# Nanobody mutants against a DUF302 domain-containing protein

The site on this target, a DUF302 domain-containing protein from Hyphomicrobiales, posed a mixed chemical problem. Its strands, helices and loops presented many small or aliphatic side chains, interspersed with polar groups. A binder had to cover the nonpolar surface while finding partners for any polar atoms it shielded from water.

Target sequence: MRFALFTRTLPANVRVYINPAHVVAVDTFANYTRIHTLAAAQDSIGPMHTIGVVEGIDQVISALQHAATG

Starting nanobody (VHH) sequence: QVQLVESGGGLVQAEGSLRLSCLVSGDSSIVFLLGWYRQAPGKQREFVARINGFGVIVYADSVRGRFTISKDNSKKTLYLQMGSLQPEDTAVYYCRLLSFGSYWGQGTQVTVSS

Folding the sequences together gives this model.
Amino acid sequence: MRFALFTRTLPANVRVYINPAHVVAVDTFANYTRIHTLAAAQDSIGPMHTIGVVEGIDQVISALQHAATG
Amino acid sequence: QVQLVESGGGLVQAEGSLRLSCLVSGDSSIVFLLGWYRQAPGKQREFVARINGFGVIVYADSVRGRFTISKDNSKKTLYLQMGSLQPEDTAVYYCRLLSFGSYWGQGTQVTVSS
Repeated sequence: MRFALFTRTLPANVRVYINPAHVVAVDTFANYTRIHTLAAAQDSIGPMHTIGVVEGIDQVISALQHAATG
Repeated sequence: QVQLVESGGGLVQAEGSLRLSCLVSGDSSIVFLLGWYRQAPGKQREFVARINGFGVIVYADSVRGRFTISKDNSKKTLYLQMGSLQPEDTAVYYCRLLSFGSYWGQGTQVTVSS
């Protein structure tokens, strides 16, 4: 299992590694992509986090899928 | 409106096997998380297994190696293959979908006799 690297929209130009095992949902919002993640690695009962990234949704999905299989 | 319907529960002898199904209907986001939880009488609901939209699977330690979660996207169905069943696995098993909201099925009873 590998992490995928993206660029956050806020704060601008800040890199973030996303563990594909924690991803719940990915959608578009305005002109950026949102990645919705679990707060904890094990349990989905806790609050979700949302991370906005500059990469397009197809690029984000492909990168997460590649990291999940790598 | 997301709906989850579990099936496949029943009475099974110890060391036996059972396959649970969860039919998912309604619309949801592009990527969502599906899971199984269970609740034994007098206990809190506990996590069993989950699979996300990228196929990443997580198991509770108590079921690792005995249970297998899978999904069939074309049939909109989540599965739990349960092997080496023990009386301690006796519970109501619930299907869950987590996306922008959290949705639960009504549960299916699994009873493991010694």

All structures and binding outcomes described here were predicted by computer, and none was measured. Residues were numbered sequentially along each chain, without an antibody numbering scheme. Mutations always refer to the binder, and each mutant was compared with the parent sequence, meaning the best design up to that point.

## L33T+L98Q

Checked in silico, L33T+L98Q looked like an upgrade in binding. In CDR1, L33 had rested against target V24 and L38. T33 gave up L38 but hydrogen-bonded to the backbone of V24 through both its main chain and its side chain. In CDR3, Q98 kept the leucine's contact with target V24 and lost that with M48.

Binder V31 gained a main-chain bond to target V26, while binder F32 and R50 lost their bonds to target V24 and A21, respectively. Threonine's short reach and hydroxyl plausibly suited the exposed strand backbone, although the effects of the two mutations were not separated. Both were carried forward.

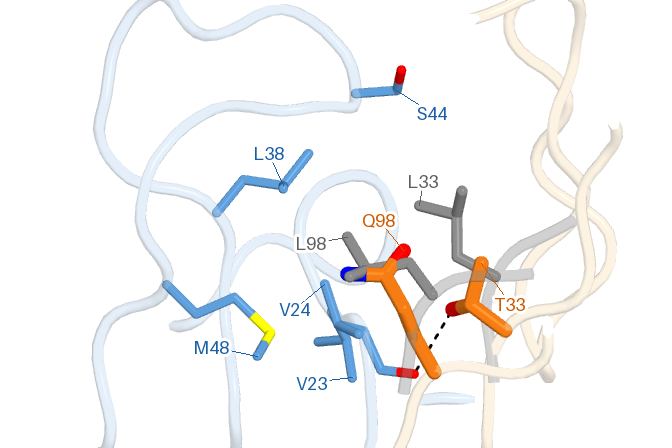
L33T and L98Q near target V23, V24, L38, S44 and M48, with old side chains in gray, new ones in orange and target residues in blue. Throughout, dashed lines are the polar contacts of just the one model drawn; a bond that most other predictions lack is treated as absent in the text.

## V56F

Predicted affinity after V56F stood above that of the parent sequence. The CDR2 valine had reached only target A21, whereas phenylalanine also covered P20 and A68. These small helical residues offered a nonpolar surface that a broad ring could probably bury more fully. The mutation was retained.

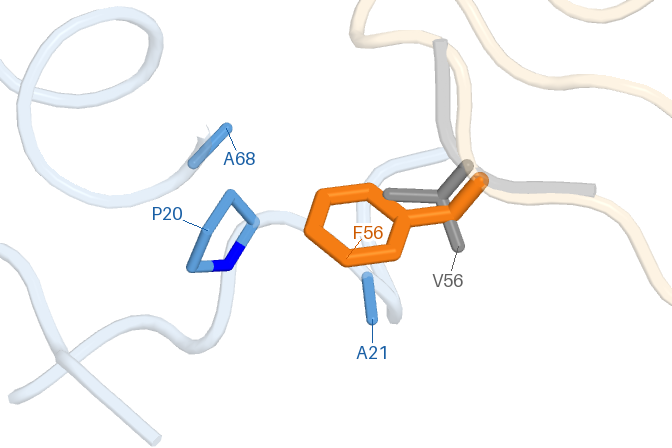
V56F beside target P20, A21 and A68.

## S28T+I30L+G53A+F100N

Our model estimated that S28T+I30L+G53A+F100N boosted binding. In CDR1, position 28 made no lasting contact before or after, and I30L traded contact with target I57 and a main-chain bond to V26 for contact with I61. In CDR2, G53A removed a faint contact with target Q65.

In CDR3, F100 had lain across target A25, V26, D27, R34, I35 and H36, whereas N100 only brushed this partly charged area. Elsewhere, binder V31 met target A25, binder R50 bonded to the backbone of target A39, and binder Q98 reached target M48. These gains may have outweighed the lost ring, but no single mutation could be credited. All four entered the parent sequence.

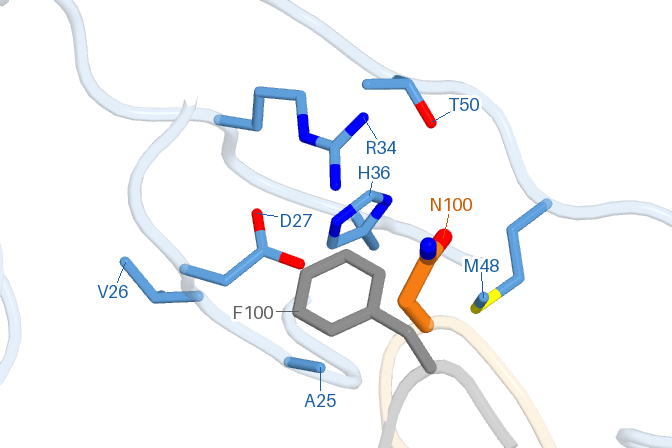
F100N near target A25, V26, D27, R34, H36, M48 and T50.

## F56Y+S99P

When F56Y+S99P was introduced, predicted binding went down. Y56 covered target P20, A21 and A68 as F56 had. In CDR3, S99 had grazed target A25 and M48, but P99 grazed only A25, and binder Q98 also lost M48. Either an unpartnered tyrosine hydroxyl or a proline-constrained loop could have been responsible. Neither mutation was kept.

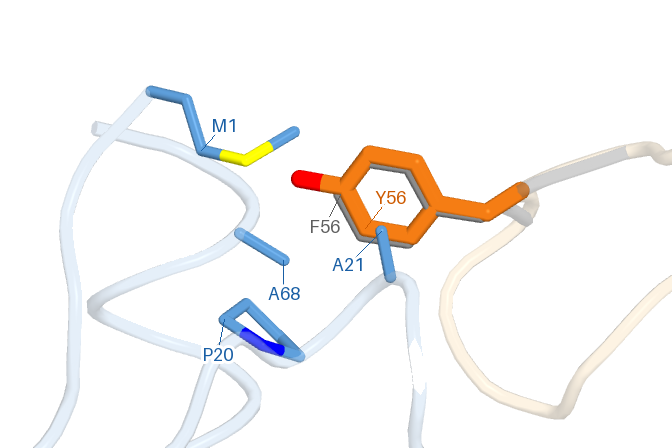
F56Y near target M1, P20, A21 and A68.

## R50E

Modelled binding after R50E was worse than that of the parent sequence. R50, in CDR2, had hydrogen-bonded to the backbone of target loop residues A39 and Q42. Glutamate only skimmed target L38, and binder framework residue F47 lost contact with target D43. A carboxylate cannot donate hydrogen bonds to backbone carbonyls, and it may also have been repelled by D43. Arginine was retained.

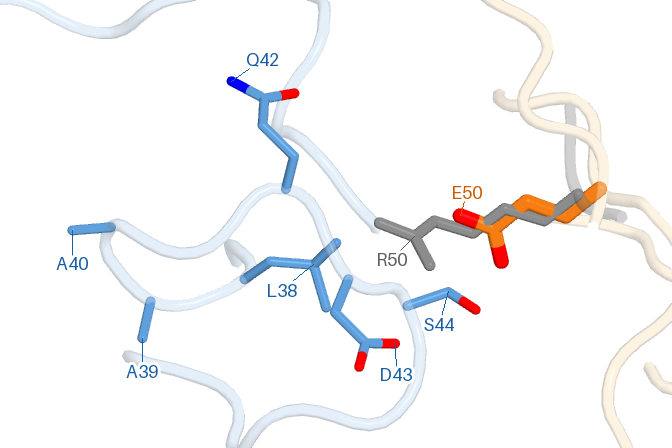
R50E beside target L38, A39, A40, Q42, D43 and S44.

## L30M+R50L

Evaluated in silico, L30M+R50L appeared to weaken binding. M30 preserved the contact of L30 with target I61, but L50 replaced the arginine's bonds to target A39 and Q42 with no stable contact. Position 50 was the likelier cause, suggesting that the loss of donors mattered even without a negative charge. The mutant was discarded.

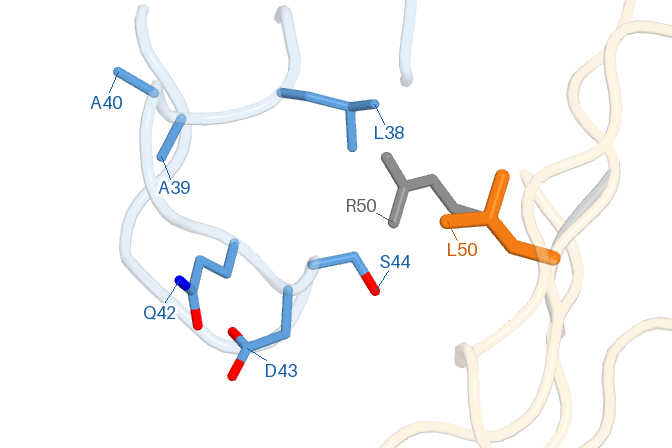
R50L beside target L38, A39, A40, Q42, D43 and S44.

## R96K+S99D

Computed affinity after R96K+S99D stood about level with that of the parent sequence. In CDR3, R96 had leaned on target I45, which K96 touched only lightly. D99, like the serine, grazed target A25 and M48, and binder F47 gained contact with target S44. These light contacts seemed tolerant of polar substitutions, and the parent sequence remained unchanged.

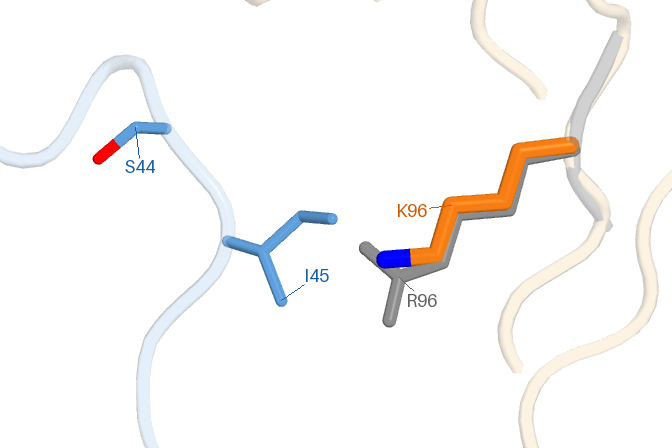
R96K near target S44 and I45.

## V31D+N52T

Our model estimated that V31D+N52T greatly diminished binding. The mutant could not be placed reliably on the target. In the parent sequence, V31 of CDR1 had nestled against target A25, V26 and I61 and made a main-chain bond to V26. N52 of CDR2 had bonded to the backbone of target P20 and V23. Aspartate would have put a charge in a nonpolar spot, and threonine may have lacked the amide's reach. Both mutations were rejected.

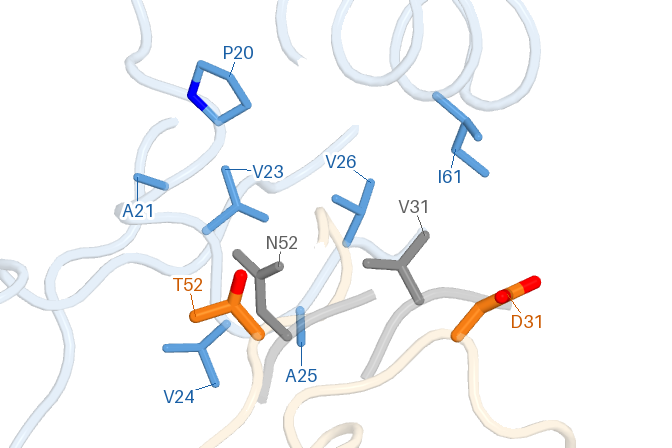
V31D and N52T laid onto the earlier design's pose, near target P20, A21, V23, V24, A25, V26 and I61.

## R50T+F54K

With R50T+F54K in the binder, predicted binding fell sharply. No trustworthy arrangement of the complex emerged. Threonine was probably too short to reproduce the bonds of R50 to target A39 and Q42. Lysine replaced a CDR2 ring that had sat against target V23, L64 and Q65, a largely nonpolar patch where charge would presumably be costly. The pair was dropped.

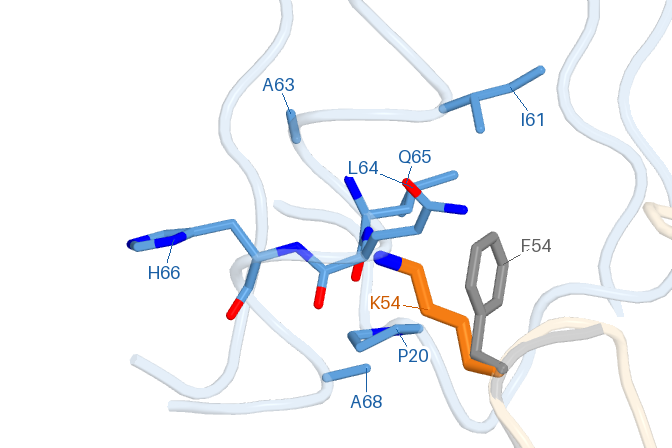
F54K laid onto the earlier design's pose, near target P20, I61, A63, L64, Q65, H66 and A68.

## T33Y+N52E+F54Y+N100F

Modelled binding after T33Y+N52E+F54Y+N100F was far worse than that of the parent sequence. The nanobody adopted a different pose. Position 33 left target V24 for I57, D58 and I61, hydrogen-bonding to D58. Position 52 left the backbone of target P20 and V23 for D27, T28 and I57, bonding to T28.

Binder Y54 moved to target A25 and H36, while binder F100 took over target L64 and Q65, so these positions roughly exchanged sites. The new contacts apparently did not compensate for the original backbone bonds, and none of the mutations was kept.

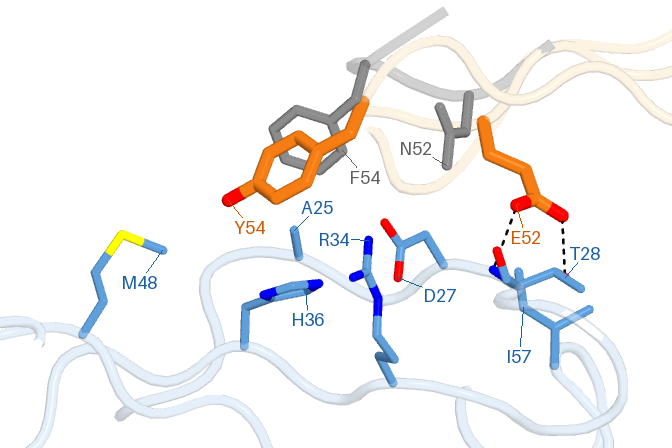
F54Y and N52E, with the old binder laid onto the new pose, near target A25, D27, T28, R34, H36, M48 and I57.

## T33F

Checked in silico, T33F looked like a downgrade in binding. F33 kept the main-chain bond and nonpolar contact with target V24 but lacked the hydroxyl that had bonded to its backbone. Binder V31 also lost its bond to target V26, although binder N52 gained one to target A21. This single change suggested that a small hydrogen-bonding side chain fitted the strand better than a ring. Threonine stayed.

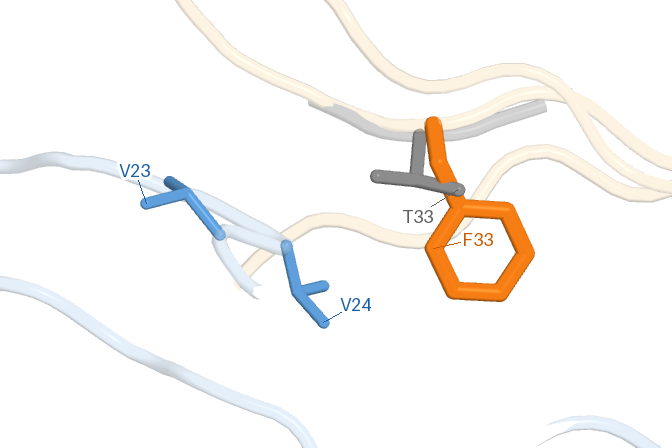
T33F beside target V23 and V24.

## V31G+F56L

Predicted affinity after V31G+F56L stood far below that of the parent sequence. L56 still reached target P20, A21 and A68 and added M1, but G31 held none of the valine's contacts with target A25, V26 and I61. Binder L30 lost target I61, binder T33 its main-chain bond to target V24, and binder R50 its bond to target A39.

New contacts from binder F32 to target A25 and V26, and from binder R45 to target I45, did not compensate. The pattern pointed to a loosened CDR1, though a contribution from L56 could not be excluded. The mutant was set aside.

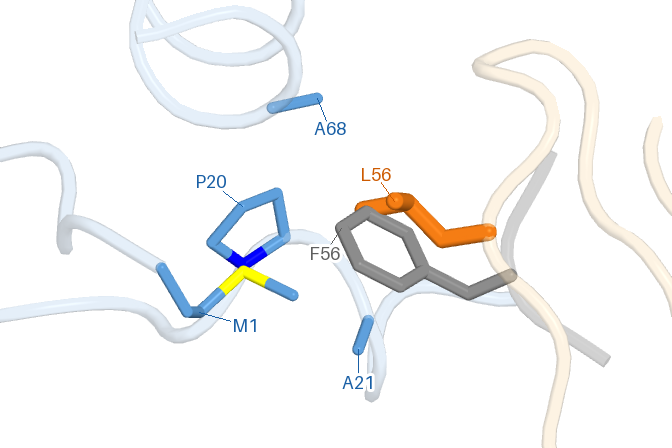
F56L near target M1, P20, A21 and A68.

## R50S+N52S+F54L+V58W

Our model estimated that R50S+N52S+F54L+V58W severely reduced binding. The position of the nanobody became uncertain. Within CDR2, the serines shortened side chains that had bonded to target A39 and Q42 (from R50) and P20 and V23 (from N52). Leucine replaced the ring at target V23, L64 and Q65, and tryptophan added bulk where valine had met target A40. Any of these could have contributed, and none was carried forward.

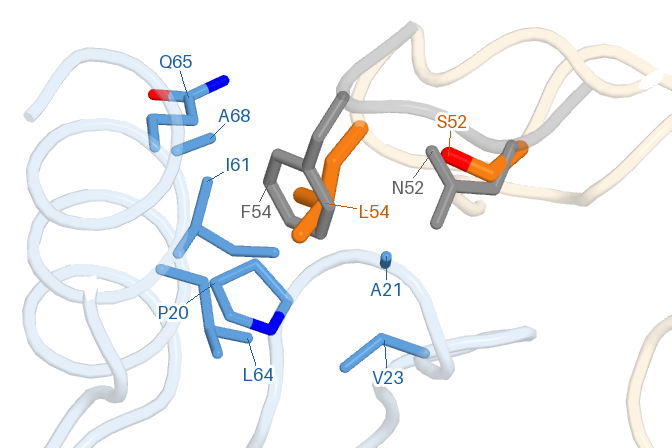
F54L and N52S near target P20, A21, V23, I61, L64, Q65 and A68.

## R50W

When R50W was made, computed binding decreased. Tryptophan settled against target L38 but made neither of the arginine's bonds to target A39 and Q42. Added nonpolar contact thus seemed a poor substitute for a long, flexible hydrogen-bond donor, and R50 was kept.

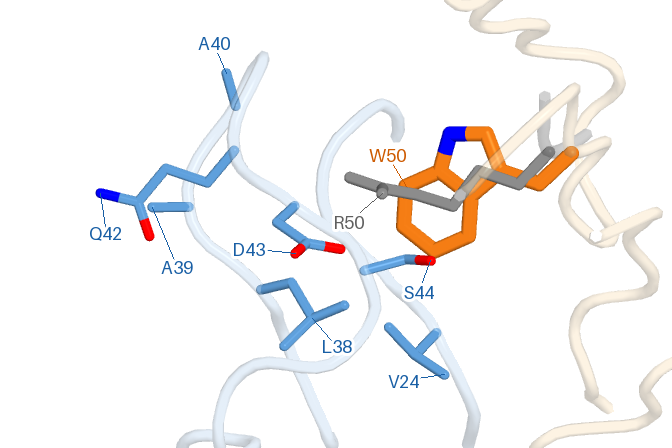
R50W near target V24, L38, A39, A40, Q42, D43 and S44.

## L30F+R50I+F54Y+R96I

Modelled binding after L30F+R50I+F54Y+R96I was much worse than that of the parent sequence. F30 added target I57 to I61, and Y54 added target P20 and A68 to the phenylalanine's partners, although binder F56 lost A68. I50 touched target I45 instead of bonding to A39 and Q42, while I96 lost I45.

Binder Y37 and N52 gained bonds to the backbone of target I45 and A21, respectively. Removal of both arginines may have outweighed these additions, but the contacts did not explain the size of the drop. The mutant was rejected.

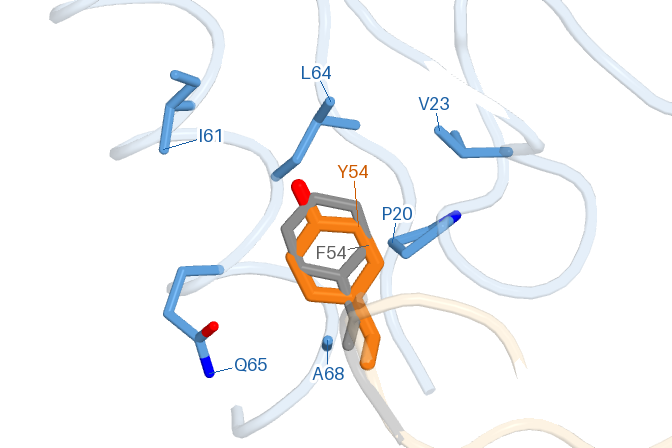
F54Y near target P20, V23, I61, L64, Q65 and A68.

## F56V

Assessed in silico, F56V appeared to weaken binding. Restoring the original valine kept target A21 but gave up P20 and A68. This mirrored V56F in a later background and supported the inference that covering the wider patch mattered. Phenylalanine was retained.

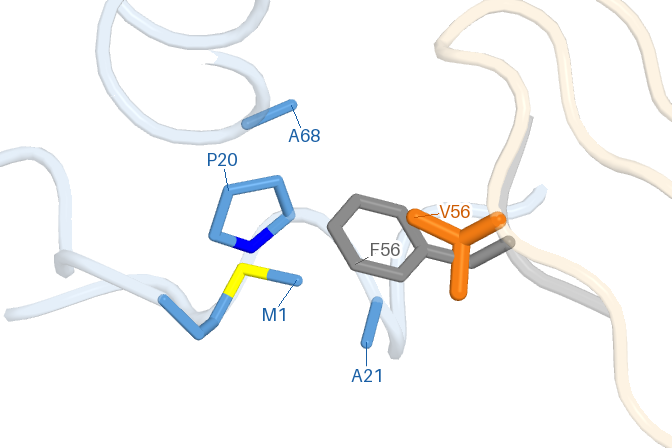
F56V near target M1, P20, A21 and A68.

## Final design and requirements of the site

The best design carried S28T+I30L+L33T+G53A+V56F+L98Q+F100N. It was predicted to bind far better than the starting nanobody, and its interface was modelled with confidence.

Final sequence: QVQLVESGGGLVQAEGSLRLSCLVSGDTSLVFTLGWYRQAPGKQREFVARINAFGFIVYADSVRGRFTISKDNSKKTLYLQMGSLQPEDTAVYYCRLQSNGSYWGQGTQVTVSS

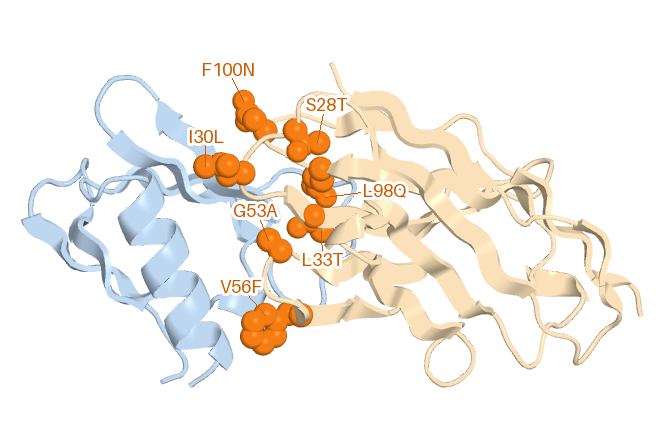
The final complex, with the target in pale blue, the binder in pale orange and side chains that differ from the start as orange spheres.

The predictions favored a binder that satisfied the target's exposed backbone and covered the nonpolar patches beside it. In CDR1, this meant a compact hydrophobic residue at 31 and threonine at 33, paired with target strand residues V24 to V26, and leucine at 30 against target I61. In CDR2, it meant arginine at 50 for the backbone of target A39 and Q42, asparagine at 52 for that of P20 and V23, and phenylalanines at 54 and 56 over the helical surface. Single mutations supported positions 33, 50 and 56, whereas the case for 30, 31, 52 and 54 rested on combined changes.

Binder Y37, F47, V58, R96 and Q98 completed the interface. Lysine at 96 with aspartate at 99 was tolerated, and a ring at 100 was dispensable in the combination tested. The predictions argued against replacing R50, placing a large ring at 33 or shrinking F56 to valine. More tentatively, they disfavored glycine or charge at 31, charge at 54 and any exchange of N52.